# Mutating a minibinder against an Actinoplanes adenylate cyclase

The starting design is an 81-residue minibinder that lays its first strand alongside a strand of the target, an adenylate cyclase from Actinoplanes (possibly just one domain of it). All structures and binding outcomes here are computed predictions, with no affinity measurements behind them.

Target sequence: MQRIEVTEDGFTLTVVEEARYSVFGNEVYPRRTSVTEQPWDDIYRIRLTKVDWWPEEPPRICLEVDLTYGEYFEVTEDAEGFGEAVAEICRQVGVPVPDWTAVPDGGLEIL

Starting binder: SPVIRQHGVIIHAGGATYRVKYWTDENGNIVRLRARPEATGAPVSAREVAELLREAIRETSNERFRRLYERVLRLVLRFLQ

Here is the predicted structure of the unmutated complex.
């Protein structure tokens, strides 16, 4: 599960990884939470993309956030707060919120 | 091992750009990797990612990119063992 929150200073990405259990019900790996705080100053480009990493899975709308030093984040549309985050980014940039259903193959640049 | 954290790396090599998404376990070892060109094209294998990283390391003039690529290359080479 992912959650994204956008603020005036950047965004926060929370990733929760659920606990894993053996076939006998014993916990093999604990539940884990990671939090990334990403300031705007290090962001190079933000796009909405239609991502198809696997031929057996439907394409997903993702927010791709490219950093100036070569890392990127990909937040899938099923993340908590996704719609609100896109709207807030668009508000801060000064562009209209795009139509998700019309995202082209090359993606739609927000920033 | 279960997937704990997702990572994304943009590789600039040979005048082209590639996107790599990889997942690491709690020890930081890659357990899954996907790569594609930024432009439309066939998926890129993990072996090809290692070659692209070596090319990118040779080509980049930016020390932050070089350090990132060197770190990711070590992880990819271990994954390929």
């Amino acid at each position: 599960m992912q959650r994204i929150e956008v603020t005036e200073d950047g965004f926060t990405l929370t990733v929760v990884e659920e606990a894993r259990y053996s076939v006998f019900g014993n916990e093999v790996y604990p539940r884990r939470t990671s939090v990334t705080e990403q300031p705007w100053d290090d962001i190079y480009r933000i796009r909405l993309t239609k991502v198809d990493w696997w031929p057996e899975e439907p394409p997903r709308i993702c927010l791709e956030v490219d950093l100036t030093y070569g890392e990127y984040f990909e937040v899938t549309e099923d993340a908590e707060g996704f719609g609100e985050a896109v709207a807030e980014i668009c508000r801060q940039v000064g562009v209209p919120v795009p139509d998700w259903t019309a995202v082209p193959d090359g993606g739609l640049e927000i920033l | 091992s279960p997937v704990i954290r997702q990572h994304g790396v943009i590789i600039h090599a040979g005048g082209a750009t590639y996107r790599v998404k990889y997942w690491t376990d709690e020890n930081g070892n890659i357990v899954r990797l996907r790569a594609r060109p930024e432009a439309t094209g066939a998926p890129v294998s993990a072996r090809e990612v290692a070659e692209l990283l070596r090319e990118a390391i040779r080509e980049t003039s930016n020390e932050r990119f070089r350090r990132l690529y060197e770190r990711v290359l070590r992880l990819v080479l271990r994954f390929l063992q």

Binder Gly8 and Ile10 make backbone hydrogen bonds with target Tyr72 and Gly70. The binder's second and third strands face the target's Trp53, Trp54 and a spread of charged residues, while its second helix covers target Tyr69 through Glu71. Each variant is built on the incumbent, the best design so far, and compared with it. Mutated positions are always the binder's.

## Valine in place of Leu68, lysine in place of Arg71

With valine at 68 and lysine at 71, we'd expect weaker binding than the incumbent's. Leu68 rests against target Gly70 and Glu71, but the shorter valine reaches only Glu71. Lysine keeps arginine's salt bridge to that glutamate. Lost packing is the likelier cause, though the pair doesn't isolate it.

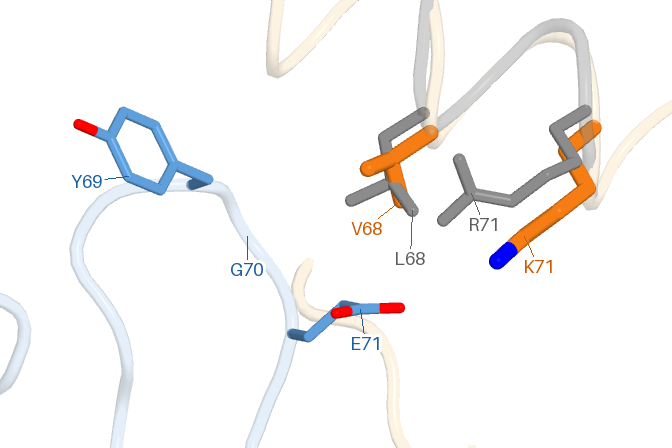
Valine at 68 and lysine at 71 by target Tyr69, Gly70 and Glu71, with old side chains gray, new ones orange and target residues blue. Dashes in these pictures mark polar contacts in a single prediction; the text goes by what most predictions agree on, which may be fewer bonds.

## Asparagine in place of Arg32, lysine in place of Glu38

The predicted outcome of asparagine at 32 with lysine at 38 is a large loss, and the binder finds no reliable placement. Binder Arg32 lies against target Trp54, while Glu38 forms salt bridges with target Arg45 and Arg47. Lysine would bring positive charge to that positive pair, so repulsion is a plausible cause, though asparagine may contribute.

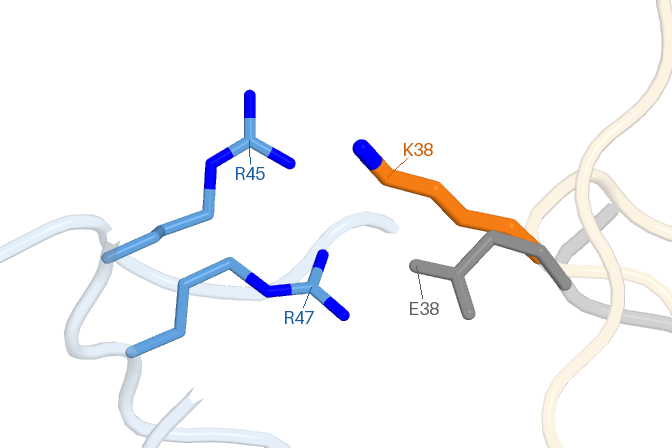
Lysine in place of Glu38, with target Arg45 and Arg47.

## Glutamate in place of Lys21

According to the prediction, glutamate at 21 makes the binder far worse at holding the target. Lys21 leans on target Trp53 and pairs with target Glu74. The variant's position is too uncertain to read contacts from, but the reversal presumably turns attraction to Glu74 into repulsion.

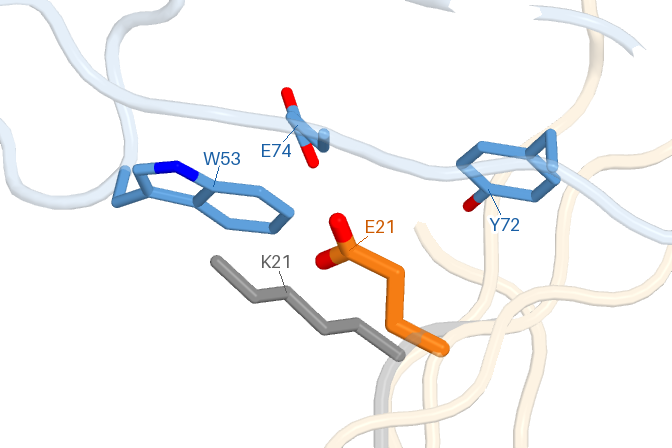
Glutamate in place of Lys21, with target Trp53, Tyr72 and Glu74.

## Serine in place of Arg19, aspartate in place of Arg32

When serine at 19 and aspartate at 32 are introduced, modelled binding declines sharply, leaving no dependable complex. Despite having target Arg45 and Arg47 nearby, Arg19 bridges target Glu64 and Asp66 and lies against Tyr72. Serine has neither the charge nor the reach for this. Aspartate also puts an acid where arginine met target Trp54, so either mutation could be responsible.

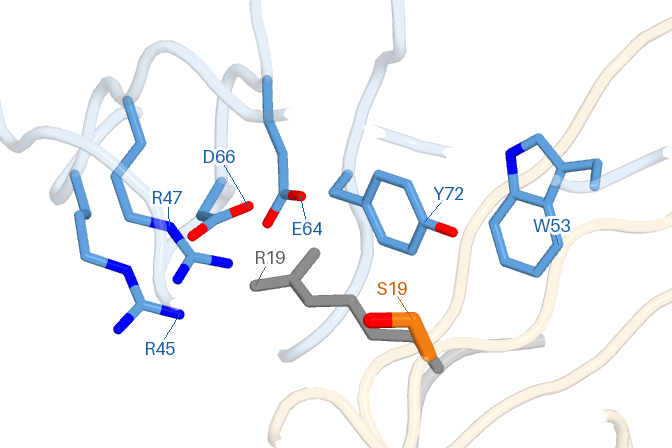
Serine in place of Arg19, with target residues including Glu64, Asp66 and Tyr72.

## Leucine in place of Ile4, arginine in place of Val20

The variant with leucine at 4 and arginine at 20 is predicted to bind far less tightly than the incumbent, and its docking is uncertain. Ile4 touches target Glu17, and Val20 hydrogen-bonds through its backbone to target Tyr72. Arginine has the same backbone groups, so I'd suspect its long, charged side chain fits poorly here. Leucine's share is unknown.

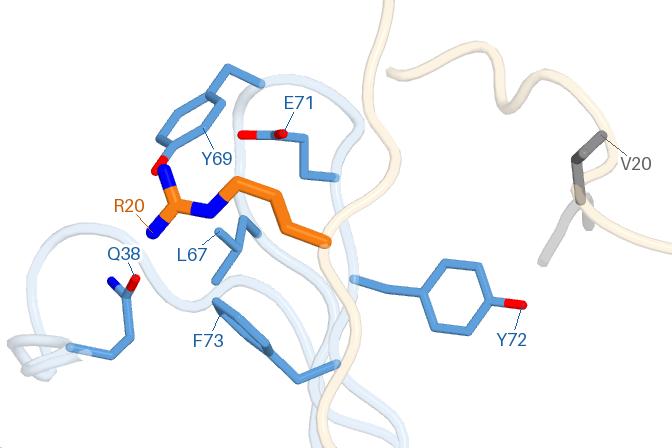
Arginine in place of Val20, laid onto the earlier design's pose, with target residues including Tyr69, Glu71, Tyr72 and Phe73.

## Phenylalanine in place of Glu38

Phenylalanine goes in at 38, and predicted affinity worsens. The ring sits against target Arg45 and Arg47, where glutamate made salt bridges. Aromatic rings can interact well with arginine, but here that seems only a partial substitute for an opposite charge.

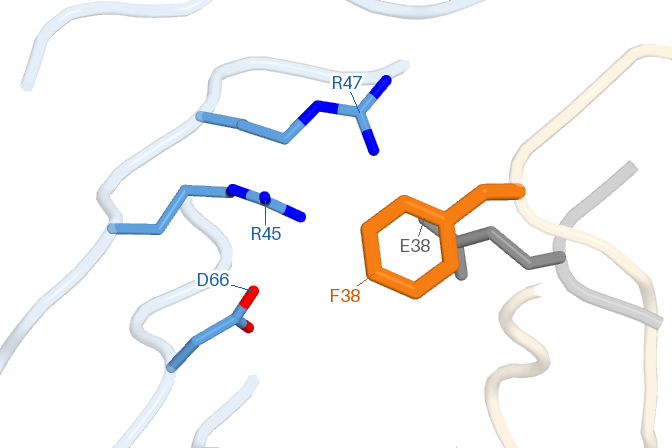
Phenylalanine in place of Glu38, with target Arg45, Arg47 and Asp66.

## Leucine in place of Ile10

For the variant with leucine at 10, we'd expect stronger binding than the incumbent's. Both residues contact target Asp66 and Tyr72 and keep the backbone bond to Gly70. Elsewhere, binder Arg5 now sits near target Arg32, and binder Glu38 near target Asp66. Those like-charge approaches hardly explain a gain, so perhaps leucine's branching simply fits better. This becomes the incumbent.

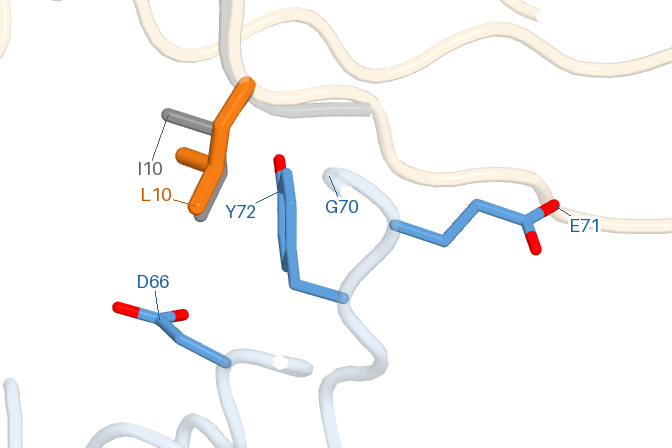
Leucine in place of Ile10, with target Asp66, Gly70, Glu71 and Tyr72.

## Aspartate in place of Pro37

The computed outcome of aspartate at 37 is an improvement. Neither residue makes lasting contact with the target, and the only new proximity is between binder Glu38 and target Glu64, both acids. The contacts don't explain the gain, although removing proline might let the end of the third strand settle differently. Asp37 is carried forward with Leu10.

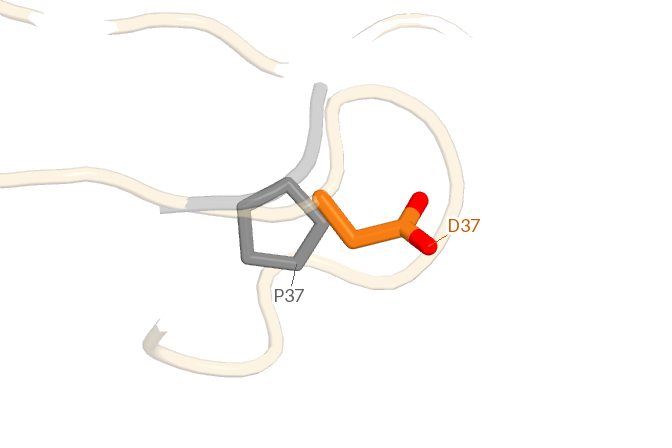
Aspartate in place of Pro37, with no target residue close enough to draw.

## Tyrosine in place of His12

By the prediction, tyrosine at 12 leaves the binder no better or worse at holding the target. Neither ring engages the target consistently, which fits the flat result. His12 stays.

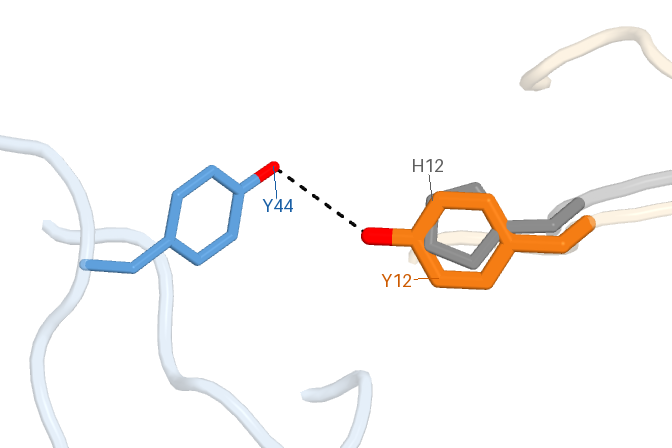
Tyrosine in place of His12, with target Tyr44.

## Tyrosine in place of Arg19, phenylalanine in place of Arg32

When tyrosine at 19 and phenylalanine at 32 enter the incumbent, predicted binding falls steeply. Tyrosine hydrogen-bonds to target Arg45, Arg47 and Asp66, but cannot reproduce the salt bridges to Glu64 and Asp66. Phenylalanine loses hold of target Trp54. Nearby, binder Glu38 gives up its bridge to target Arg47, and binder Arg36 switches from target Asp52 to Glu64. A disturbed charge network probably outweighs the new hydrogen bonds, though neither mutation is isolated.

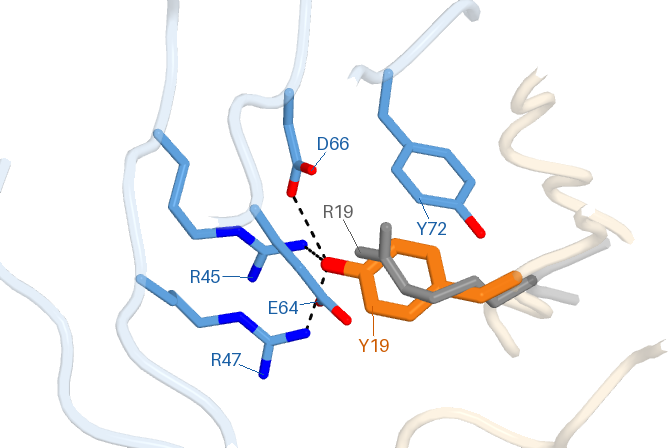
Tyrosine in place of Arg19, with target Arg45, Arg47, Glu64, Asp66 and Tyr72.

## Alanine in place of Glu38

With alanine at 38, the binder is predicted to hold the target far less tightly. The bridges to target Arg45 and Arg47 vanish with nothing replacing them. Binder Arg36 also loses target Asp52, although binder Arg71 bridges target Glu71. Alongside the lysine and phenylalanine variants, this suggests the acid is worth having even close to target Glu64 and Asp66.

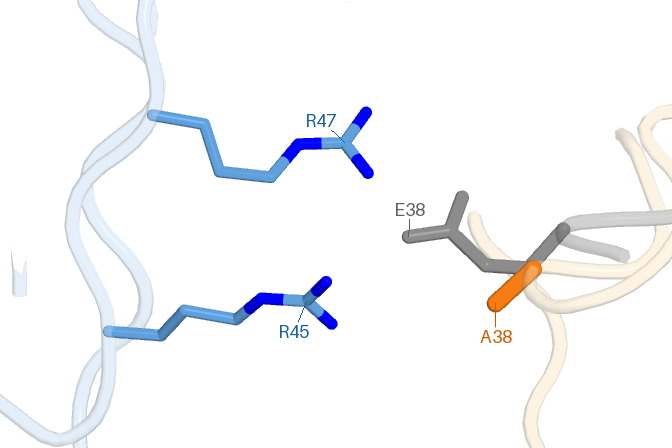
Alanine in place of Glu38, with target Arg45 and Arg47.

## Phenylalanine in place of Pro2, aspartate in place of Phe65

Put phenylalanine at 2 and aspartate at 65, and computed affinity worsens. Pro2 only grazes target Arg20, and its replacement finds no regular partner. Phe65 covers target Tyr69 and Gly70, whereas aspartate still meets Tyr69 and hydrogen-bonds to the Gly70 backbone. That bond may not repay the lost aromatic surface, but position 2 could also matter.

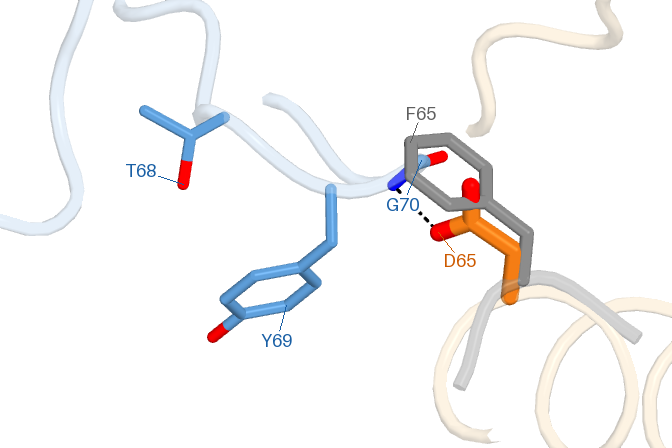
Aspartate in place of Phe65, with target Thr68, Tyr69 and Gly70.

## Serine in place of Arg71

For serine at 71, we'd expect binding on par with the incumbent's. In this incumbent Arg71 merely brushes target Glu71, and serine drops that contact. Their salt bridge comes and goes between designs and seems to contribute little, which also points toward valine as the problem in the first variant. Arg71 stays.

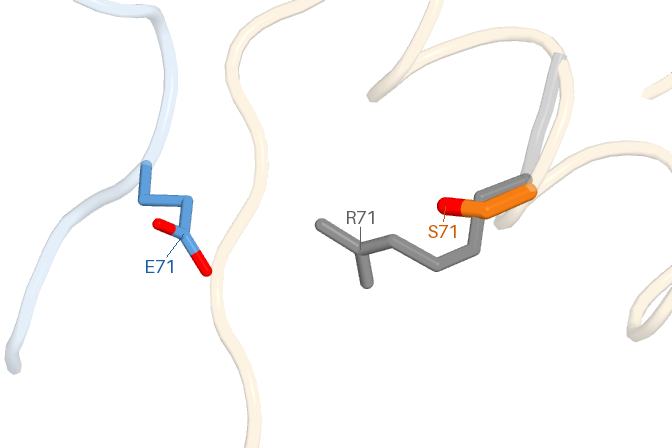
Serine in place of Arg71, with target Glu71.

## Glutamine in place of Glu26

Glutamine at 26 brings no real change in predicted engagement. It keeps glutamate's contact with target Tyr29 but loses the salt bridge to target Arg20, while binder Arg71 regains its bridge to target Glu71. The charge on this loop residue looks dispensable, but the incumbent stands.

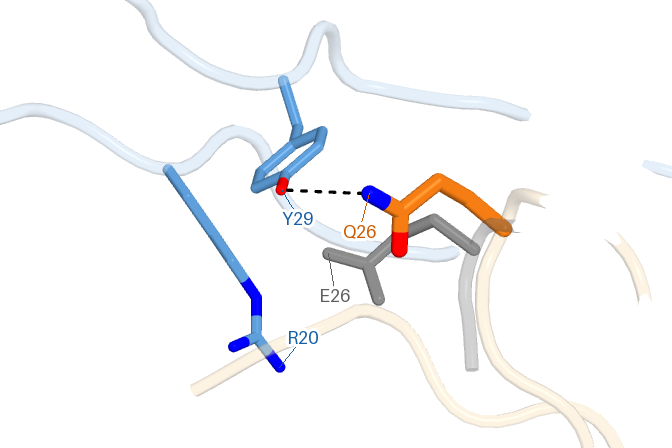
Glutamine in place of Glu26, with target Arg20 and Tyr29.

## Serine in place of Val9

The prediction has serine at 9 making the binder worse at holding the target. Valine lightly touches target Gly70, Glu71 and Tyr72, and serine misses Glu71. The binder's Glu26 loses its bridge to target Arg20 as its Arg71 gains one to target Glu71. These shifts explain little. Valine favors strand structure more than serine, so it may support the pairing on either side of it.

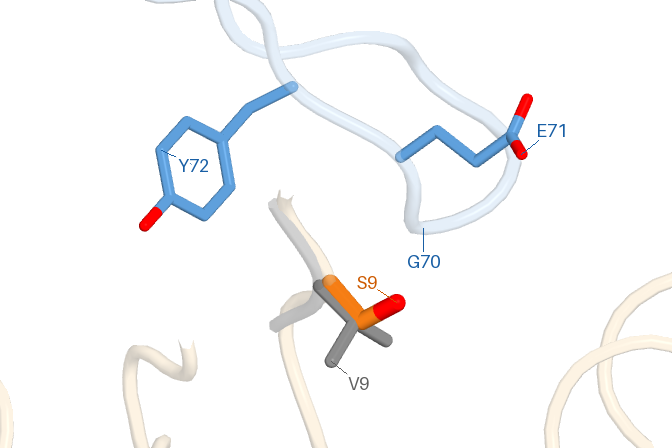
Serine in place of Val9, with target Gly70, Glu71 and Tyr72.

## Alanine in place of Arg32, proline in place of Ala46

When alanine at 32 and proline at 46 are introduced, predicted binding improves. Alanine still meets target Trp54, so that contact doesn't require a long side chain. Position 46, in the first helix, stays off the target either way, and the bridge from binder Arg71 to target Glu71 returns. Proline might steady the helix, but neither mutation can take sole credit. The result does suggest that losing arginine at 32 was not itself what hurt the earlier pairs. Both mutations are kept.

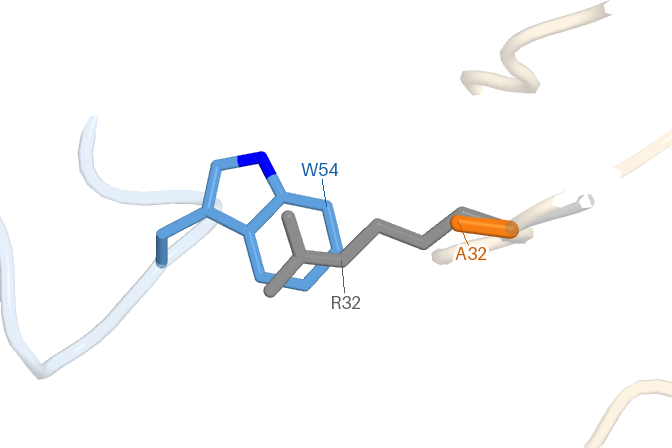
Alanine in place of Arg32, with target Trp54.

## The final design and what the target wants

The best design overall carries Leu10, Ala32, Asp37 and Pro46. It is predicted to bind far better than the start, with a confidently modelled interface.

Final binder: SPVIRQHGVLIHAGGATYRVKYWTDENGNIVALRARDEATGAPVSPREVAELLREAIRETSNERFRRLYERVLRLVLRFLQ

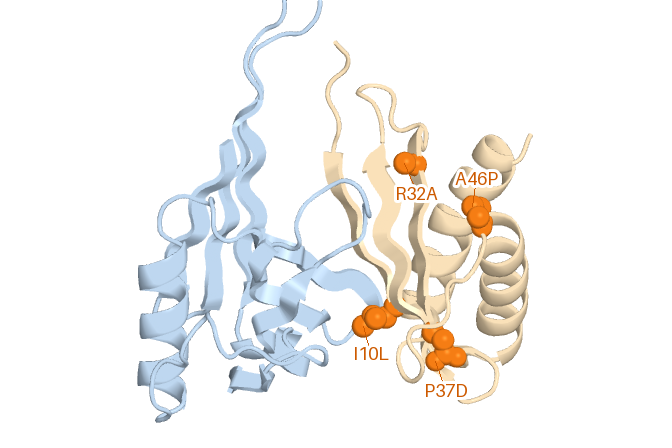
The whole final complex, with the target pale blue, the binder pale orange and side chains that differ from the start as orange spheres.

The predictions favor a binder that pairs its backbone with target Gly70 and Tyr72, with valine at 9 and leucine at 10. Around that pairing, they favor matched charges: glutamate at 38 for target Arg45 and Arg47, lysine at 21 for target Glu74 and, on evidence from paired mutations only, arginine at 19 for target Glu64 and Asp66.

Binder Trp23, Ala32, Arg34 and Arg36 meet the target's Trp53 and Trp54 patch, and a small side chain suffices at 32. Large hydrophobic residues at 65 and 68 appear to suit target Tyr69 through Glu71, again judging from pairs. Asp37 and Pro46 accompany predicted gains without contacting the target, while positions 12, 26 and 71 tolerate the single swaps tried.

The modelled losses argue against reversing the charge at 21, removing the acid at 38 or putting serine at 9. More tentatively, avoid neutral residues at 19, arginine at 20 and smaller side chains at 65 and 68.